An antibody Fv against a Sphingobium dioxygenase ferredoxin

The surface this antibody covered was mostly loops, rich in small and nonpolar residues and punctuated by histidines, with strands along one side. It belonged to the 3-phenylpropionate/trans-cinnamate dioxygenase ferredoxin subunit of an unclassified Sphingobium. Nothing was measured at the bench: every structure and every change in binding was computed.

The target sequence: MSYYGSLGSDSDAGGETVRIRVCDAEEVEVGRYRCFSEGKLSFLLCNVKGVVHAIINECTHMKVPLDGGRQFGKDFICPVHGARFDIASGKALAGAAVARLKTFPATIEGGVVVVELPTAAIGRTD

The starting antibody, numbered sequentially along each chain: VH: QVQLVQSGAEVKKPGASVKVSCKASGYILKYPGYHWVRQAPGQGLEWMGEIIPYYDKENYNEKFNTRVTMTRDTSTSTVYMELSSLRSEDTAVYYCVLSQLDEGPLLVFYWGQGTTVTVSS VL: DIQLTQSPSFLSASVGDRVTITCSASTSILNVEWYQQKPGKAPKLLIYTTSNLQSGVPSRFSGSGSGTEFTLTISSLQPEDFATYYCHQMESLPWTFGQGTKLEIK

Predicted structure:
């Protein structure tokens, strides 16, 4: 159910990942999101009813940032063309949304949000 | 709360160009998209393209790609659509449409009053 | 390009009639929007995301459908409903509209 191992366009292709301690869990309030970066990768942490999800900060329609958009319940809405995505799965729901958003596994461990990010996407080689 | 005011009607000869302006006022957010949609007499709606000022990005309907150019003046919240090599088939009302992500569930669209362009010999 | 084809193109009906307009897409799409346009006016949004009523739109309007077939229904036609109706997709550029359905008073 909360499995989000499908990174990128359907395959990590066996790529390496790293677990990053991003922020205290209370920094992302219920119903809100915050933008973070790790290396070259920008992503959002979205709190949906107490569960924190990580999604790429890039709309699949035009590759513009999602930051500046709106979290609306379980959905994220891109500010440019109104592409609407399910936050938990990245699934395209409405508007100009056709392709699934990349999502990253996120957990709360000891009150801290930990995200699993591809090393290639953040610009690491190890 | 957002208003779009377009320039006035134009009469042009075949082969000429027309440049229509669209000035936006009101509560305009950071990422507005401006679209141009035309409607020939008695016909339906046709999307011509868009300009997204924040990202300095234009996307054109390929039917018009070589004849349409969209530009902006961010300091005056004004966008322009220029259609060249006019033909009689280009006789239409041209609408400017602003899209932005307001406090609603999806994009909100604000339509200008339309600009009639008549192409005749 | 995603083509939208409306049926019928013209419809003559009386106040109180139930009216159904269909929109067929050339490929499977997630959703359509429905617009109403009166002569000399810009289009007005009625239905977004296939079935959701825009604020201020009377409940006699409804939408449904999925895949390639979508419908707009007016359950009991009122005098102010005589207009042209368009379906619209914004899933893919270029954004496209159906050719329109002109609803005239009988």
């Amino acid at each position: 159910m909360s499995y989000y191992g499908s990174l990128g366009s359907d395959s990590d292709a066996g790529g390496e990942t790293v677990r990053i301690r991003v922020c205290d869990a209370e920094e992302v309030e219920v119903g809100r999101y915050r933008c973070f970066s790790e290396g070259k990768l920008s992503f959002l942490l979205c709190n949906v009813k107490g569960v924190v999800h990580a999604i790429i900060n890039e709309c699949t329609h035009m590759k513009v940032p999602l930051d500046g958009g709106r979290q609306f319940g379980k959905d994220f809405i891109c500010p440019v063309h109104g592409a609407r995505f399910d936050i938990a799965s990245g699934k395209a729901l409405a508007g100009a949304a056709v392709a699934r958003l990349k999502t990253f596994p996120a957990t709360i461990e000891g009150g801290v949000v930990v995200v699993e990010l591809p090393t290639a996407a953040i610009g690491r080689t190890d | 709360q957002v208003q779009l005011v377009q320039s006035g009607a134009e009469v042009k000869k075949p082969g000429a160009s027309v440049k229509v302006s669209c000035k936006a006022s009101g509560y305009i957010l950071k990422y507005p998209g401006y679209h141009w949609v035309r409607q020939a007499p008695g016909q339906g709606l046709e999307w011509m393209g868009e300009i997204i000022p924040y990202y300095d990005k234009e996307n054109y309907n390929e039917k018009f790609n070589t004849r349409v150019t969209m530009t902006r003046d961010t300091s005056t919240s004004t966008v322009y659509m220029e259609l060249s090599s006019l033909r009689s088939e280009d006789t239409a009302v041209y609408y400017c449409v602003l899209s932005q992500l307001d406090e609603g569930p999806l994009l909100v669209f604000y339509w200008g009053q339309g600009t009639t362009v008549t192409v005749s010999s | 390009d995603i083509q939208l084809t409306q049926s019928p193109s013209f419809l003559s009906a009386s106040v109180g009639d139930r009216v159904t307009i269909t929109c067929s897409a050339s490929t499977s799409i997630l959703n359509v929007e429905w617009y109403q346009q009166k002569p000399g006016k810009a289009p007005k949004l009625l239905i977004y995301t296939t079935s959701n009523l825009q604020s201020g739109v009377p409940s006699r309007f409804s939408g449904s459908g999925s895949g390639t077939e979508f419908t707009l229904t007016i359950s009991s036609l009122q005098p102010e409903d005589f207009a042209t109706y368009y379906c619209h997709q914004m899933e893919s550029l270029p954004w496209t509209f159906g050719q329109g359905t002109k609803l005239e008073i009988k």

At the outset, VH CDR-H2 lay over target Met62, Val64, Pro65 and Val80, with VH Glu50 hydrogen-bonded to target His81. CDR-H3 reached the strands, while VL met target His61 and the loop around target Gly95.

We begin with VH G104L/L107I, in CDR-H3, whose complex was predicted to be looser than the starting one. VH Gly104 had grazed target Arg70, and VH Leu107 had rested on target His81 and Gly82. The mutant could not be placed reliably. Losing a flexible glycine or adding a branch near the backbone may have disturbed the loop, and the starting design remained the current lead.

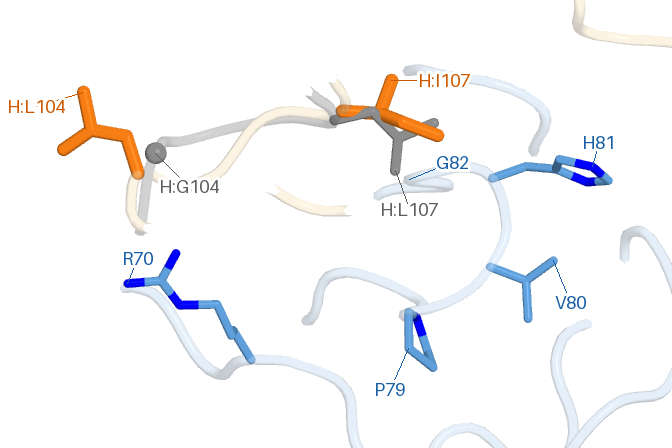
VH G104L/L107I near target Arg70, His81 and Gly82, with old side chains in gray, new ones in orange and target residues in blue. Throughout, dashed lines are the polar contacts of just the one model drawn; a bond that most other predictions lack is treated as absent in the text.

After VH G33V, in CDR-H1, predicted binding improved. The glycine had made no lasting contact, whereas valine settled against target Val80. A small hydrophobic side chain plausibly filled unused space there, outweighing the loss of packing between VH Leu101 and target Arg70. This mutant became the current lead.

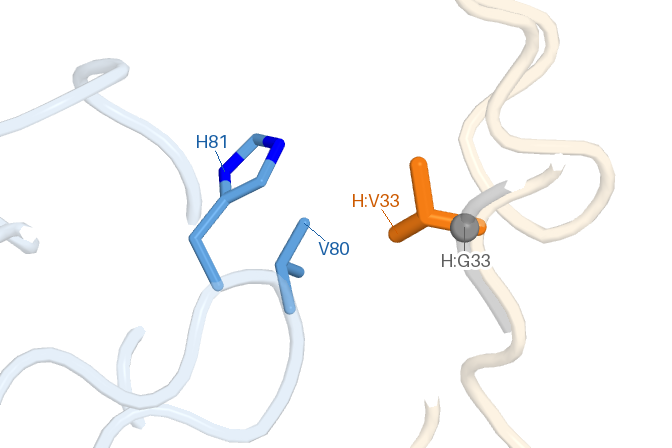
VH G33V beside target Val80 and His81.

VH Y31F with VL E91A appeared to improve modelled binding. VH Phe31 kept the tyrosine's contacts with target Gly68 and Pro79, a surface suited to a plain aromatic ring. In CDR-L3, VL Glu91 had leaned on target Val98, while alanine only brushed that residue, His61, Gly95 and Ala96. VL Leu30 also picked up target Leu93. Removing polar groups from nonpolar surroundings may have helped, and both edits were carried forward.

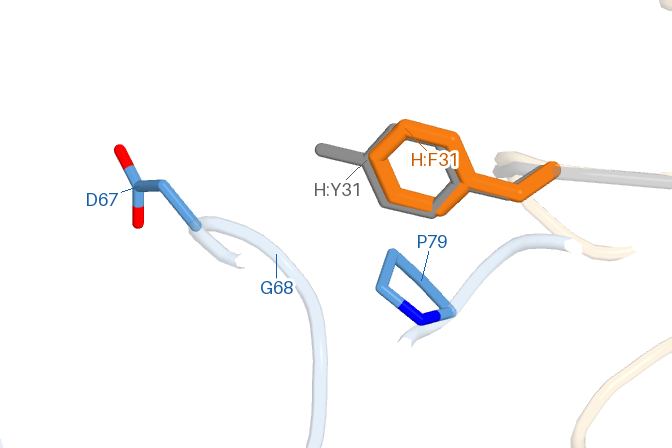
VH Y31F with target Asp67, Gly68 and Pro79.

With VH D102N and VL L93Y, computed binding came out stronger than for the current lead. VH Asn102 kept the backbone hydrogen bond to target Arg70, which needed no negative side chain. VL Tyr93 took over the leucine's place against target His61, perhaps offering that ring a broader face. Elsewhere, VH Val33 gained target His81, VH Ile52 gained target Met62, and VL Thr49 gained target Ala94. Both edits were kept, though neither could be credited alone.

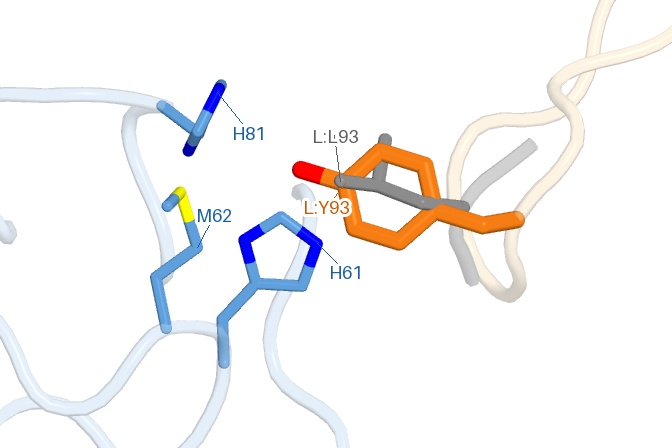
VL L93Y near target His61, Met62 and His81.

The complex bearing VH F31Y and VL Y93K was predicted to be looser than that of the current lead. The restored VH Tyr31 touched target Gly68 and Pro79 but lacked the contact that phenylalanine by now made with target Val80. VL Lys93 merely skimmed target His61, Met62 and His81, where tyrosine had packed against His61. Either loss could have mattered, and the pair was dropped.

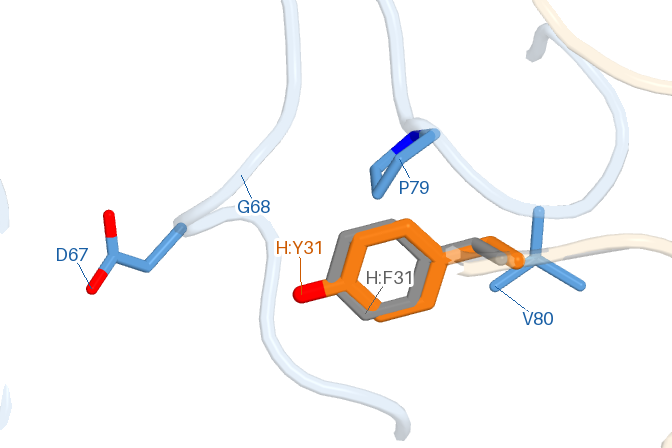
VH F31Y with target Asp67, Gly68, Pro79 and Val80.

After VH Y55H/L101I, predicted binding deteriorated sharply. VH Tyr55 had covered target Val64, Pro65 and Val80, and VH Leu101 had nestled among target Arg70, Ile77 and Pro79. No dependable arrangement emerged for the mutant. Histidine is smaller and more polar than tyrosine, and isoleucine branches earlier than leucine, so either could have spoiled a close fit. Neither was kept.

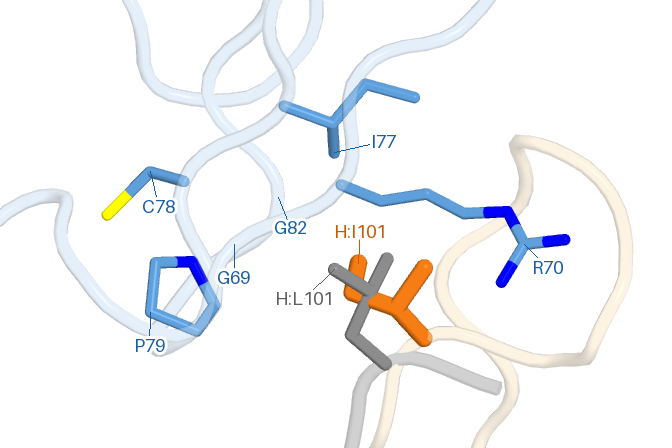
VH L101I among target Arg70, Ile77 and Pro79.

VH I52W/L101E appeared to impair modelled binding severely. VH Ile52 had sat against target Met62 and Val80, where tryptophan may have been too bulky. Glutamate at VH 101 might seem a natural partner for target Arg70, but the leucine had also covered the nonpolar Ile77 and Pro79, poor company for a charge. The mutant's position was too uncertain to check either idea, and it was set aside.

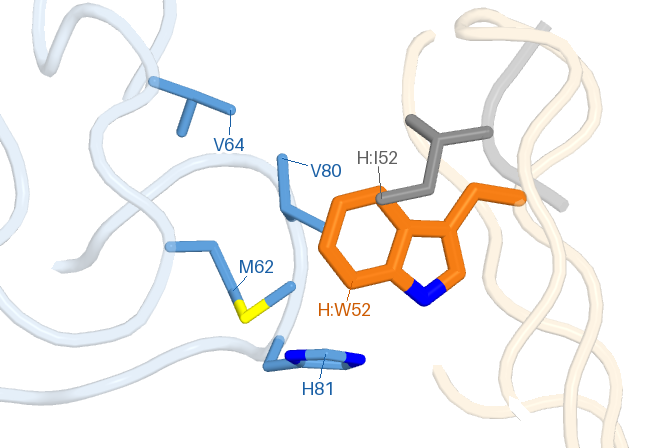
VH I52W near target Met62, Val64, Val80 and His81.

With VH I52R/L101K, computed binding came out far weaker than for the current lead, which stayed in place. Again there was no trustworthy pose. Both edits put positive charges where aliphatic side chains had met hydrophobic surface, and the lysine may also have been repelled by target Arg70.

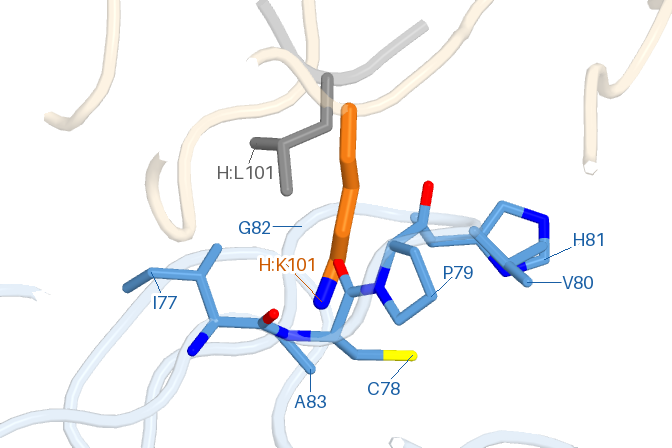
VH L101K, laid onto the earlier design's pose, with target Ile77, Pro79, His81 and Gly82.

With VL L30I/T49M, the antibody was predicted to bind less tightly. In CDR-L1, Leu30 had touched target Ala92, whereas isoleucine met target Leu93 and Ala94. In CDR-L2, methionine simply kept the threonine's contact with target Ala94. Meanwhile target Met62 lost VH Lys57 and gained VL Tyr93. These exchanges did not clearly explain the decline, and the edits were discarded.

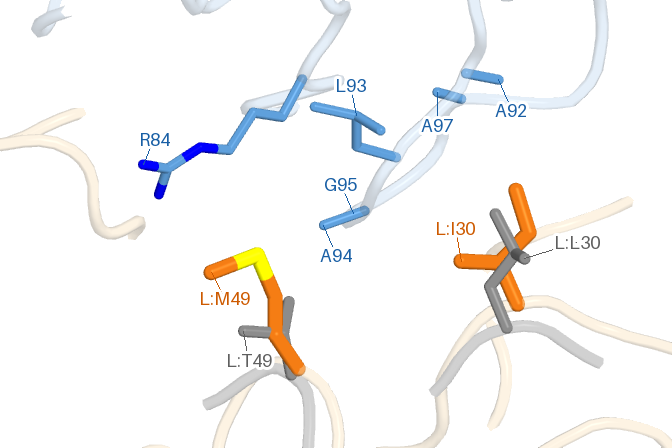
VL L30I/T49M along target Ala92, Leu93 and Ala94.

The complex bearing VH P105R/L107I was expected to be much looser than that of the current lead. VH Arg105 still met target Phe72 and Ile77, and VH Ile107 still met target His81 and Gly82. However, the backbone hydrogen bond from VH Asn102 to target Arg70 disappeared. Target Met62 also passed from VH Lys57 to VL Tyr93, and target Ala94 from VL Thr49 to VL Leu30. Proline may have held CDR-H3 in shape, although the isoleucine could share the blame. Neither edit went forward.

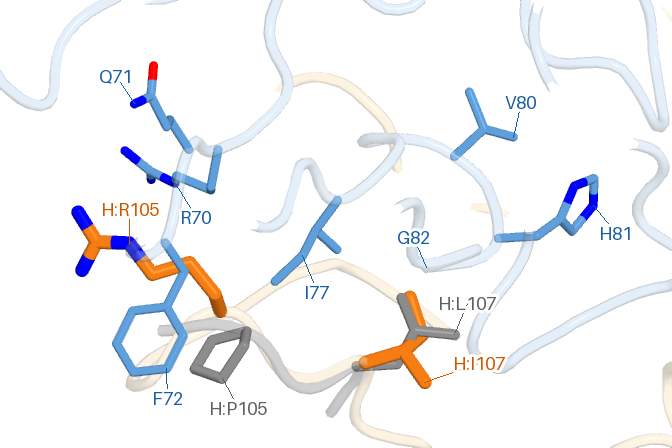
VH P105R/L107I with target Arg70, Phe72, Ile77, His81 and Gly82.

After VH Y55F, predicted binding deteriorated. Phenylalanine lay on target Val64, Pro65 and Val80 just as tyrosine had, so the contacts offered no explanation. Because this edit came alone, it suggested some role for the hydroxyl, and the tyrosine stayed.

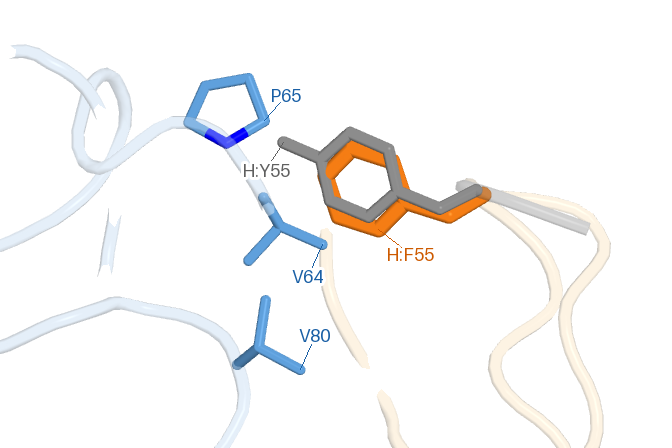
VH Y55F over target Val64, Pro65 and Val80.

VL L30Y appeared to impair modelled binding. Tyrosine touched target Ala92 as leucine had, but VH Val33 lost target His81, VH Lys57 lost target Met62, and VH Leu101 lost target Pro79, while VL Tyr93 gained target Met62. The larger ring may have nudged the whole antibody, so that a VL edit was paid for in VH. The leucine was retained.

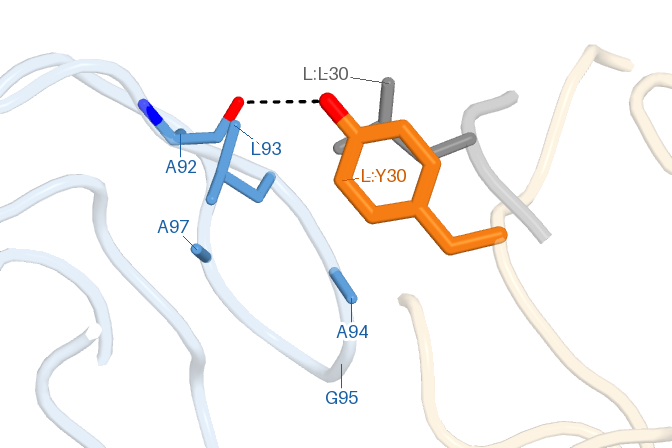
VL L30Y beside target Ala92, Leu93 and Ala94.

With VH L101G/N102K, computed binding came out far weaker than for the current lead. Glycine gave up the leucine's packing on target Ile77 and Pro79 and scarcely reached Arg70. VH Lys102 preserved the backbone hydrogen bond to that arginine, and VL Tyr93 gained target Met62. The missing leucine was a plausible cause, though a lysine near an arginine could also have hurt. The mutant was dropped.

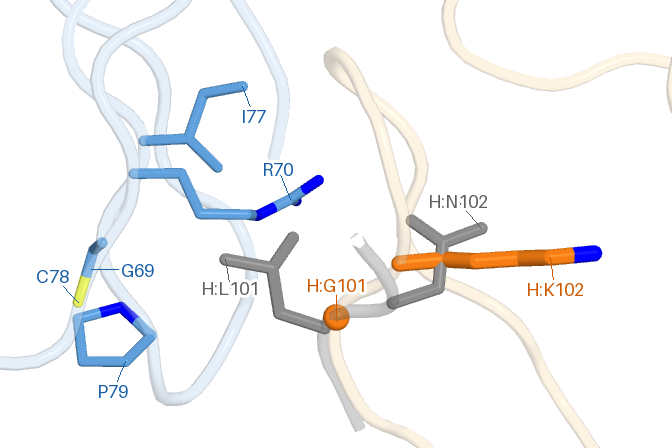
VH L101G/N102K near target Arg70, Ile77 and Pro79.

With VL L30I/T49Y, the antibody was predicted to hold the target less tightly. Yet VL Ile30 kept target Ala92 and added Leu93 and Ala94. VL Tyr49 kept target Ala94, reached Arg84 and Gly95, and hydrogen-bonded to the backbone of target Gly82. The richer contacts did not account for the result. Both mutants containing VL L30I fell short, but that edit was never tested alone. The current lead stood.

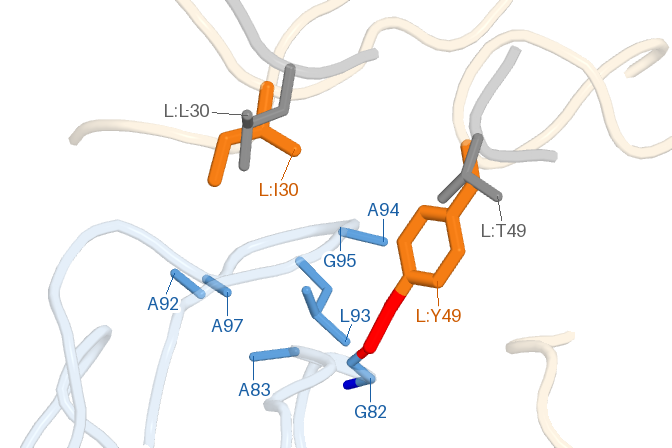
VL L30I/T49Y with target Gly82, Ala92, Leu93, Ala94 and Gly95.

After VH Y55A, predicted binding fell steeply, and the edit was rejected. The mutant had no reliable placement, but a methyl group could hardly span target Val64, Pro65 and Val80 as tyrosine had. Set beside the milder loss with phenylalanine, this suggested that the ring mattered as well as its hydroxyl.

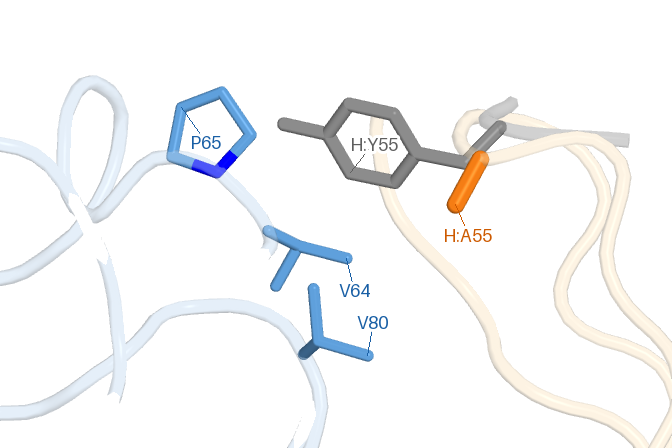
VH Y55A, laid onto the earlier design's pose, with target Val64, Pro65 and Val80.

The best design overall therefore carried VH Y31F/G33V/D102N and VL E91A/L93Y. Its predicted binding was far better than that of the starting antibody, with moderate confidence in the modelled interface.

Its sequence: VH: QVQLVQSGAEVKKPGASVKVSCKASGYILKFPVYHWVRQAPGQGLEWMGEIIPYYDKENYNEKFNTRVTMTRDTSTSTVYMELSSLRSEDTAVYYCVLSQLNEGPLLVFYWGQGTTVTVSS VL: DIQLTQSPSFLSASVGDRVTITCSASTSILNVEWYQQKPGKAPKLLIYTTSNLQSGVPSRFSGSGSGTEFTLTISSLQPEDFATYYCHQMASYPWTFGQGTKLEIK

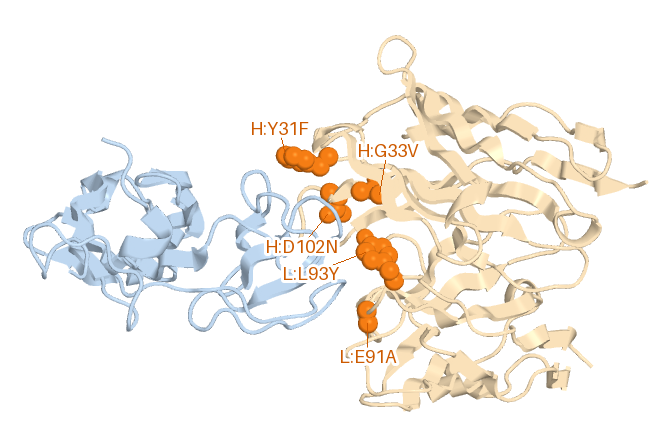
The whole final complex, with the target in pale blue, the binder in pale orange and side chains that differ from the start as orange spheres.

So what did this target want from a binder? The predictions favored fitted, largely nonpolar cover around target Pro79, Val80 and His81: valine at VH 33, tyrosine at VH 55 and, on the evidence of paired edits, phenylalanine at VH 31 and isoleucine at VH 52. VH Glu50 and VL Trp95 also met target His81, but were never varied. In CDR-H3, again judging from paired edits, they favored Leu101, Pro105 and Leu107, with the backbone of VH Asn102 and Glu103 hydrogen-bonded to target Arg70. In VL, the preferred combination had an aromatic ring at 93 against target His61, a small residue at 91, and the original Leu30 and Thr49.

The predictions argued against shrinking VH Tyr55 or adding bulk at VL 30, and against combinations that enlarged VL 49 or put charges at VH 52, 101 or 105 or at VL 93. Every mutant that replaced VH Leu101 fared far worse, though each carried a second edit. Extra contacts along the target's alanine-rich loop brought no predicted benefit, so the favored course was to preserve the hydrophobic fit of VH.